Designing a minibinder against a Floricoccus FeS cluster biogenesis protein

The chemical problem at this site is that exposed tyrosine rings sit among acidic side chains, threonine hydroxyls and open stretches of backbone. A binder has to cover the rings without taking water away from polar groups and leaving them unpaired. The target is an FeS cluster biogenesis domain-containing protein from Floricoccus.

Target sequence: MYLEIDENVQNKINNLKGNKDGKLIFDTDDGAGPFSIAGTCSLGTHFRLLIVDPGFESDIYNGIMDSNIGQLPFKDYSRTYLSDKMKLSLENGKAVLKSDYENIDLSFEIKDFRNK

Starting minibinder, 71 residues: QKILSPEEVEEAKREMRRRARELFKNGIPSREDIEKGRRRLREVEEEAGEQLKEETRNFRELLEVHEARLQ

Backbone model:
């Protein structure tokens, strides 16, 4: 499973990270795990790239997604929603997750969950 | 079981991904949603289980995760 992250998206990630260290994970906001609120997936299945503390560990992010910027831990069970080859780009200022044949998430989010 | 062409296999994979996203698009699924997913999984396994073995296994695992959350 491979995610190509466009340069414009990489710039957005770097701007959010700033000078502070951070780890990237690929997330499915489905109410499971430390970054989802149980019982409140009101917008449906939604995908995110999360900036988390560098020491973050969680058993739920037990899969590895390869990318042009490194390996991304992800919820392995969520692979059923996803394609083997995907691209993350900016369209009209919004992150968009696509495959060769379909739009996967037109309102993809990049969020910072580091403790400050 | 049918023998699908490579193009038909890829279309079936895409359909399974779309179906999974649609089934669970409204947050935590109901027991009825999970039953719909299990019926669909059974249909795919009967029709093309050998050619879609990885995909059906992944979909079953997804259903099990969601079902466990209803406990």
């Amino acid at each position: 499973m491979y995610l190509e992250i466009d340069e414009n998206v990489q710039n957005k990630i770097n701007n959010l990270k700033g000078n502070k260290d951070g780890k990237l994970i690929f997330d499915t906001d489905d109410g499971a795990g430390p970054f989802s609120i149980a019982g409140t997936c009101s917008l449906g299945t939604h995908f995110r790239l999360l900036i988390v503390d560098p020491g973050f560990e969680s058993d739920i992010y037990n899969g590895i997604m390869d990318s042009n910027i490194g390996q991304l831990p992800f919820k392995d069970y969520s692979r059923t929603y996803l394609s083997d080859k995907m691209k993350l780009s900016l369209e009209n200022g919004k992150a968009v997750l696509k495959s060769d044949y379909e739009n996967i998430d037109l309102s993809f989010e990049i969020k910072d969950f580091r403790n400050k | 079981q049918k023998i699908l062409s490579p193009e038909e296999v890829e279309e079936a994979k895409r359909e399974m991904r779309r179906r999974a996203r649609e089934l669970f698009k409204n947050g935590i699924p109901s027991r009825e949603d999970i039953e719909k997913g299990r019926r669909r999984l059974r249909e795919v396994e009967e029709e093309a289980g050998e050619q879609l073995k990885e995909e059906t296994r992944n979909f079953r695992e997804l259903l099990e995760v969601h079902e466990a959350r209803l406990q």

All structures and binding effects here are computed, and none is measured.

At the start, the binder's helices 1 and 3 meet a helical patch of the target containing Y77, T80 and Y81. Helix 1 also reaches target Y101 and E102, while helix 3 extends to the target loop around D30. Mutations are always in the binder, and each candidate is built from and compared with the working design, meaning the best one so far.

The first candidate is R21H, and its predicted hold on the target is looser. The arginine in helix 1 hydrogen-bonds to the backbone of target Y81, lies against Y81 and I104, and forms a salt bridge with E102. Histidine cannot be placed reliably, but it is probably too short and too rarely charged to do all that.

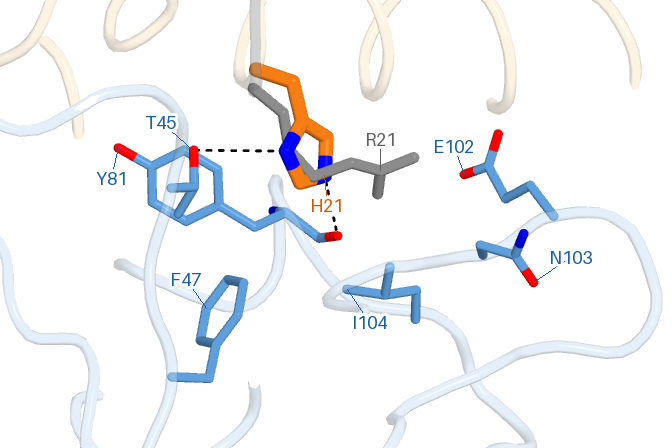
R21H, with the old side chain in gray, the new one in orange, and target residues including Y81, E102 and I104 in blue. Dashes in these pictures mark polar contacts in a single prediction; the text goes by what most predictions agree on, which may be fewer bonds.

When F59P is applied, modelled contact with the target weakens sharply. The phenylalanine in helix 3 touches target T80 and hydrogen-bonds to it through the backbone. Proline's position is uncertain, but it lacks an amide hydrogen and may distort the helix here.

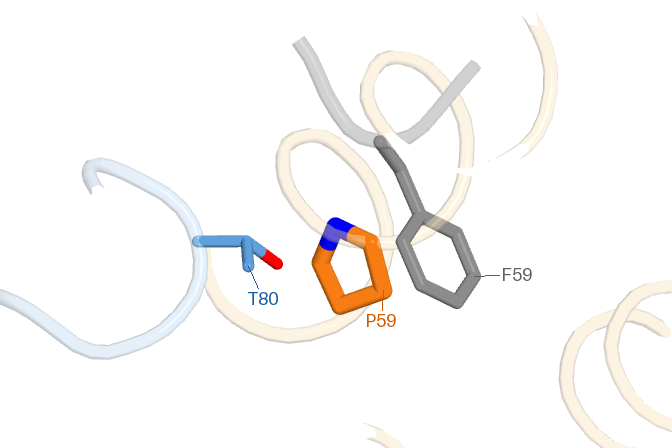
F59P beside target T80.

The model suggests that A20N leaves affinity much higher than before. Alanine in helix 1 simply rests against target Y81. Asparagine keeps that contact and hydrogen-bonds to both the side chain and backbone of target T80, which plausibly explains the gain. Helix 3 adjusts too: binder N58 and F59 lose their backbone bonds to that threonine, and binder H66 switches its hydrogen bond from target Y81 to D30. A20N enters the working design.

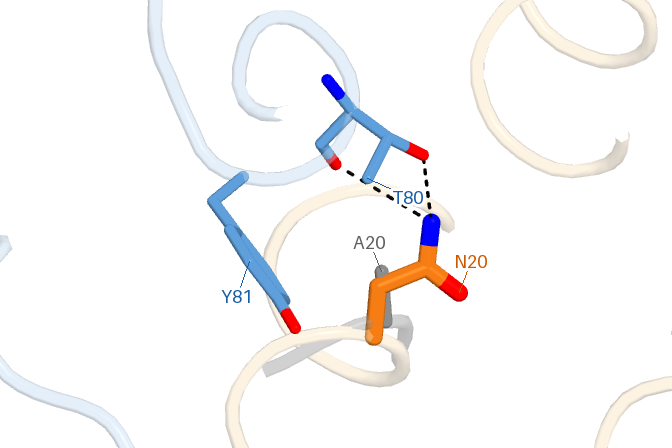
A20N with target T80 and Y81.

Note that N58W is expected to strengthen the complex. Old and new side chains both lie against target R79 and T80, so this helix 3 position gains no partner. The broad indole may just cover them better, including the hydrocarbon stem of the arginine. N58W is carried forward.

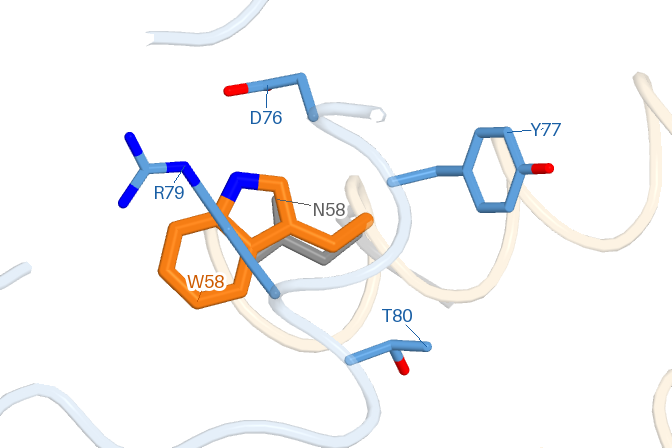
N58W near target D76, Y77, R79 and T80.

The thing to know about V65H is that it greatly weakens the predicted interaction. Valine in helix 3 sits against target Y77, and histidine adds a hydrogen bond to that contact. Binder R69 also gains a bond to the backbone of target G31. However, binder N20 loses its bond to the target T80 backbone, and binder H66 its bond to target D30, suggesting a costly shift.

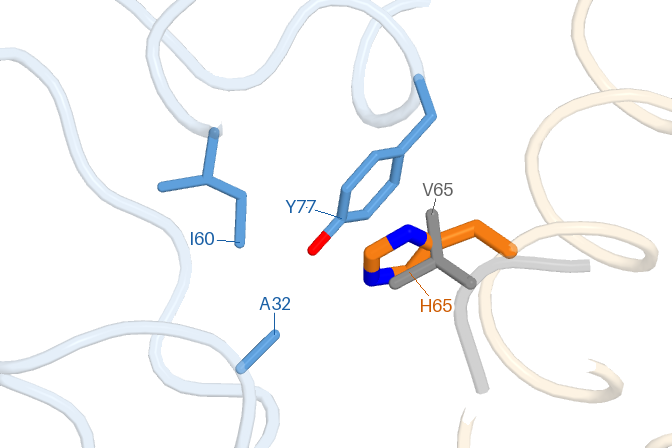
V65H among target A32, I60 and Y77.

Next comes N20A/L62A, and the computed hold is far looser. Alanine at 20 touches target T80 and Y81 but cannot make asparagine's hydrogen bonds. In helix 3, leucine at 62 spans target Y77, T80 and Y81, whereas alanine reaches only Y77. Undoing A20N is a likely cause, though this pair does not separate the effects.

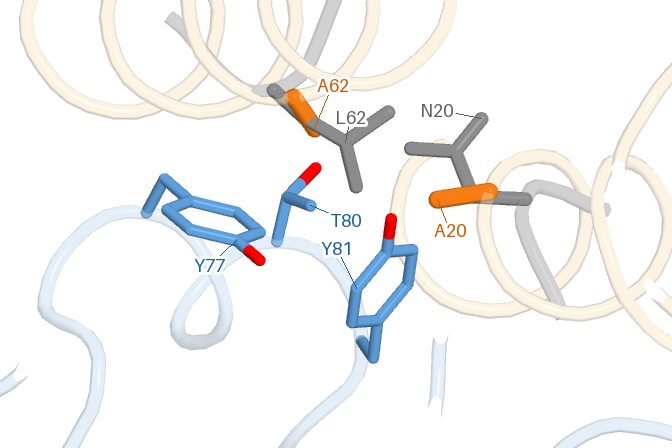
N20A/L62A with target Y77, T80 and Y81.

With H66Q applied, contact with the target is predicted to weaken considerably. The histidine in helix 3 both touches and hydrogen-bonds to target D30. Glutamine could donate a similar bond, but it has no dependable placement here, so the contacts leave the loss unexplained.

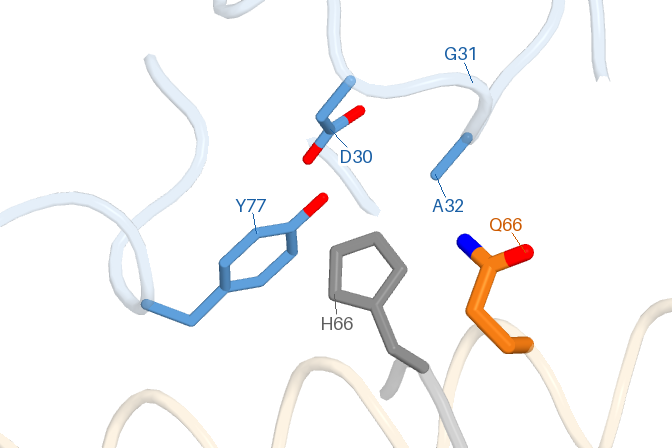
H66Q near target D30, G31, A32 and Y77.

According to the model, V65W leaves affinity much lower. Tryptophan keeps valine's contact with target Y77 and reaches target I60, while binder R69 comes away from target G31. As with histidine, the larger residue may disturb how helix 3 sits.

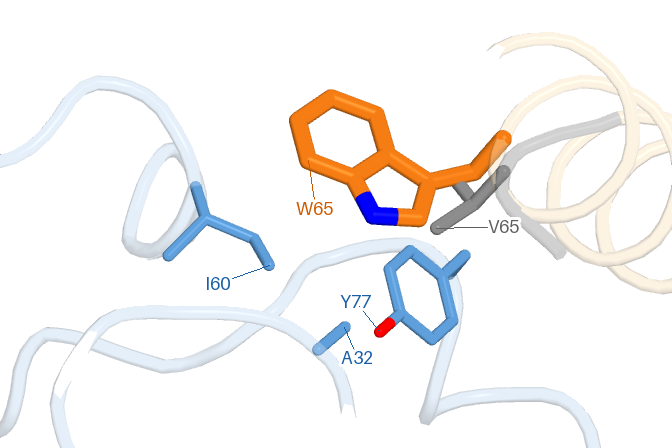
V65W with target A32, I60 and Y77.

G27V is expected to weaken the complex severely. This glycine in the binder's loop only grazes target G44, and the valine's location is unresolved. The loop may need a backbone shape, or a close approach, that a branched side chain prevents.

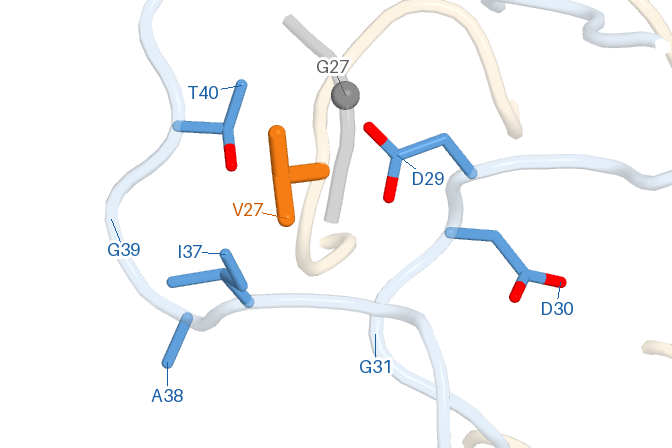
G27V laid onto the earlier design's pose, near target D29 to G31 and I37 to T40.

What matters about R14E is that it greatly weakens the modelled interaction. The arginine in helix 1 lies against target Y101, and aromatic rings make good partners for cations. Glutamate gets no trustworthy placement, but its negative charge probably suits neither that ring nor nearby target E102.

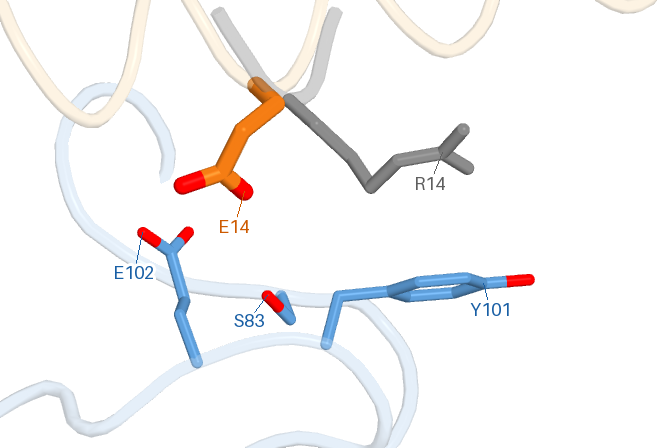
R14E overlaid on the earlier design's pose, with target S83, Y101 and E102.

The next candidate is L62A/H66Q, and the predicted hold is tighter. Alanine at 62 keeps target Y77 but gives up T80 and Y81. Glutamine at 66 bonds to the backbone of target D30, where histidine bonded to the side chain. Meanwhile binder F24 gains contact with target D30, and binder F59 with target T80.

Both mutations appeared in losing candidates, H66Q on its own, so context matters. Perhaps the smaller residue at 62 lets helix 3 settle where glutamine becomes useful. The pair joins A20N/N58W in the working design.

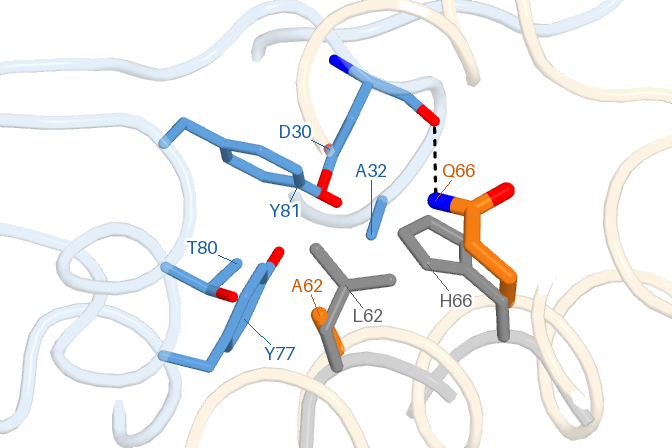
L62A/H66Q with target D30, A32, Y77, T80 and Y81.

When N20A/V65Q is applied, computed contact weakens drastically. Neither new residue can be located with confidence. Alanine cannot keep asparagine's bonds to target T80, and glutamine replaces a compact nonpolar neighbor of target Y77 with a longer polar one. Either could be responsible.

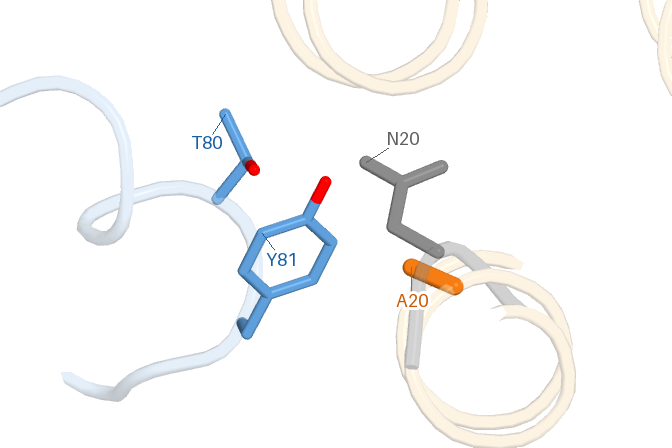
The N20A mutation of this pair, with target T80 and Y81.

The model puts affinity after R18L/E61D far lower than before. Leucine removes the charge behind a salt bridge from helix 1 to target E102. In helix 3, aspartate retains the negative charge that glutamate holds close to target D76. Losing the bridge is a plausible cause, but the mutations come together and neither has a reliable geometry.

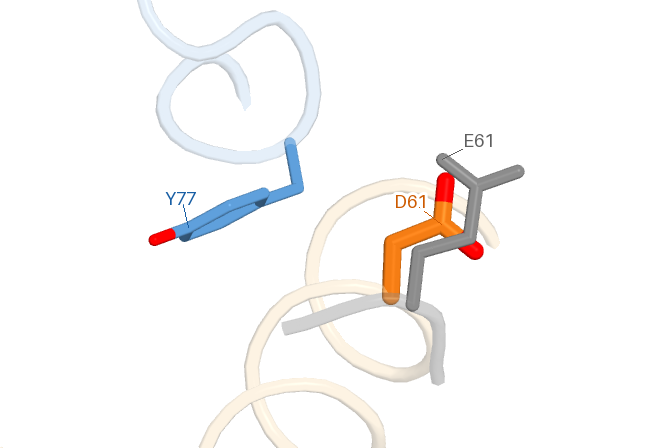
E61D laid onto the earlier design's pose, with target Y77.

Note that E55R is expected to weaken the complex substantially. The glutamate in helix 3 hardly reaches target T80, and the arginine's position is uncertain. The contacts do not explain this result.

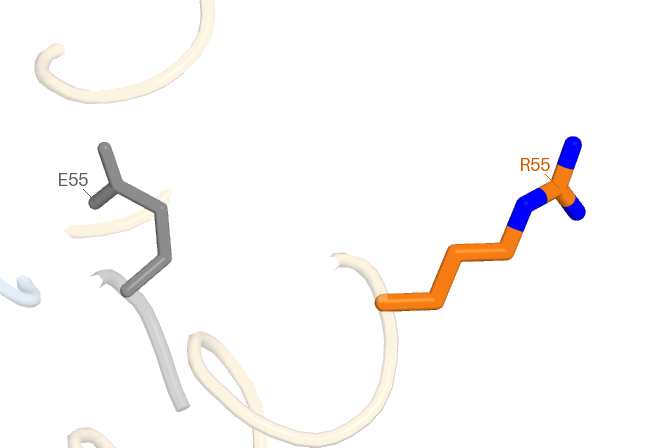
E55R overlaid on the earlier design's pose, with no target residue close enough to draw.

The thing to know about R21Y is that it sharply weakens the predicted interaction. The arginine still engages target Y81, I104 and E102, and its backbone now bonds to target T45. Tyrosine finds no clear placement. As with histidine, a ring seems a poor substitute for a long, flexible chain with a positive tip.

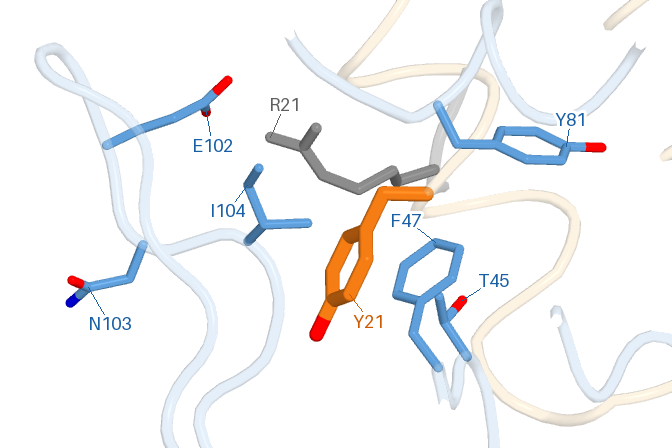
R21Y laid onto the earlier design's pose, with target residues including T45, Y81, E102 and I104.

For Q66Y/R69Q, the modelled hold is much looser. Tyrosine at 66 trades a bond to the backbone of target D30 for side-chain bonds and packing with D30 and Y81. At 69, also in helix 3, arginine touches target G31, whereas glutamine bonds to its backbone and touches A32. Elsewhere, binder I28 moves from target D30 to A38, and binder N20 loses its bond to the target T80 backbone. Those disturbances may outweigh the local gains.

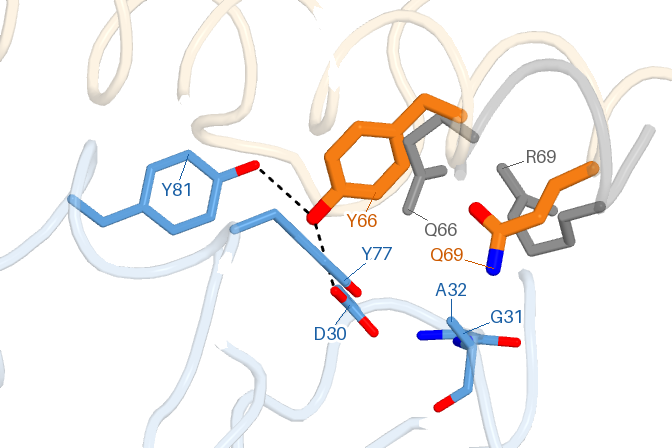
Q66Y/R69Q with target D30, G31, A32, Y77 and Y81.

With R17Q/W58Y applied, predicted contact persists about unchanged. Glutamine in helix 1 preserves arginine's contact with target T80 and its bond to the L82 backbone, and adds packing against L82. Tyrosine covers target R79 and T80 as tryptophan does. Target D84 gains a salt bridge from binder K13 but also a like-charged neighbor in binder E10, which may cancel out. The working design keeps R17 and W58.

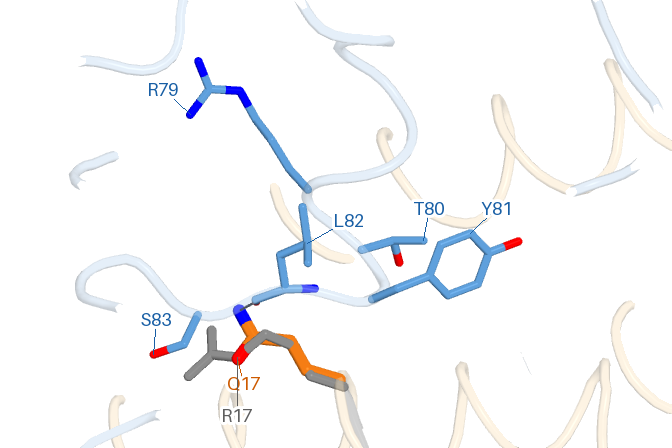
The R17Q mutation of this pair, with target R79 through S83.

The model suggests that A62Y leaves affinity far lower. Tyrosine retains alanine's contact with target Y77 and adds packing and a hydrogen bond with Y81. Yet binder F24 loses target D30 and binder F59 loses target T80, the very contacts gained with L62A/H66Q. Bulk here may prop the surfaces apart.

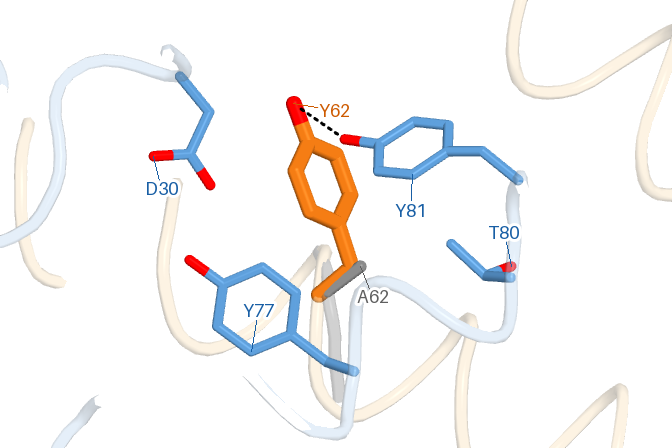
A62Y among target D30, Y77, T80 and Y81.

V65L is expected to weaken the complex greatly. Valine rests against target Y77, while leucine cannot be positioned with any certainty. Both are nonpolar, which points to size or branching as the problem.

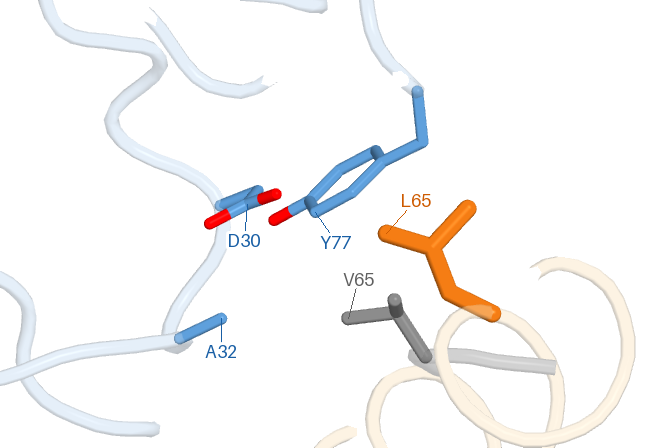
V65L overlaid on the earlier design's pose, with target D30, A32 and Y77.

The best design overall is A20N/N58W/L62A/H66Q, which is predicted to bind far better than the start and has a confidently modelled interface.

Final sequence: QKILSPEEVEEAKREMRRRNRELFKNGIPSREDIEKGRRRLREVEEEAGEQLKEETRWFREALEVQEARLQ

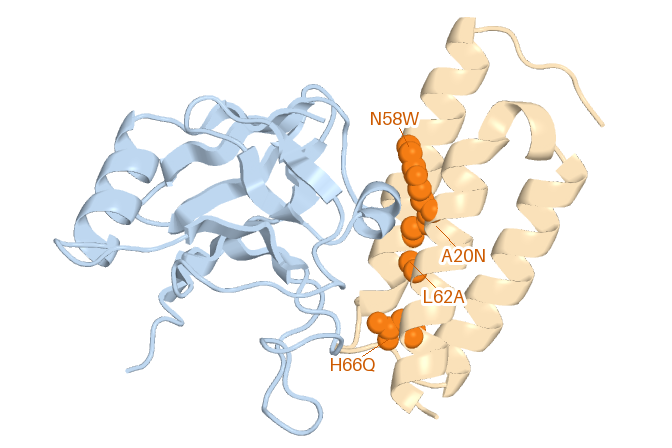
The whole final complex, with the target in pale blue, the binder in pale orange and the side chains that differ from the start as orange spheres.

The predictions favor a binder built around target T80 and Y81. On helix 1, that means asparagine at 20 to hydrogen-bond with the threonine, and arginine at 21 to lie along the tyrosine and reach target E102. They also favor keeping arginine at 14 against target Y101 and, less certainly, at 18 near E102. Binder F24 and I28 cover the target's D30 region, though neither is varied.

On helix 3, the predictions favor an aromatic residue at 58 over target R79 and T80, the existing phenylalanine at 59, and compact valine at 65 against target Y77. Alanine at 62 and glutamine at 66 are best treated as a pair. They disfavor proline at 59, valine for the loop glycine at 27, charge reversal at 14 or 55, rings at 21, tyrosine at 62 and larger residues at 65. Be wary of a new contact that costs existing ones, especially the bond from binder N20 to the backbone of target T80.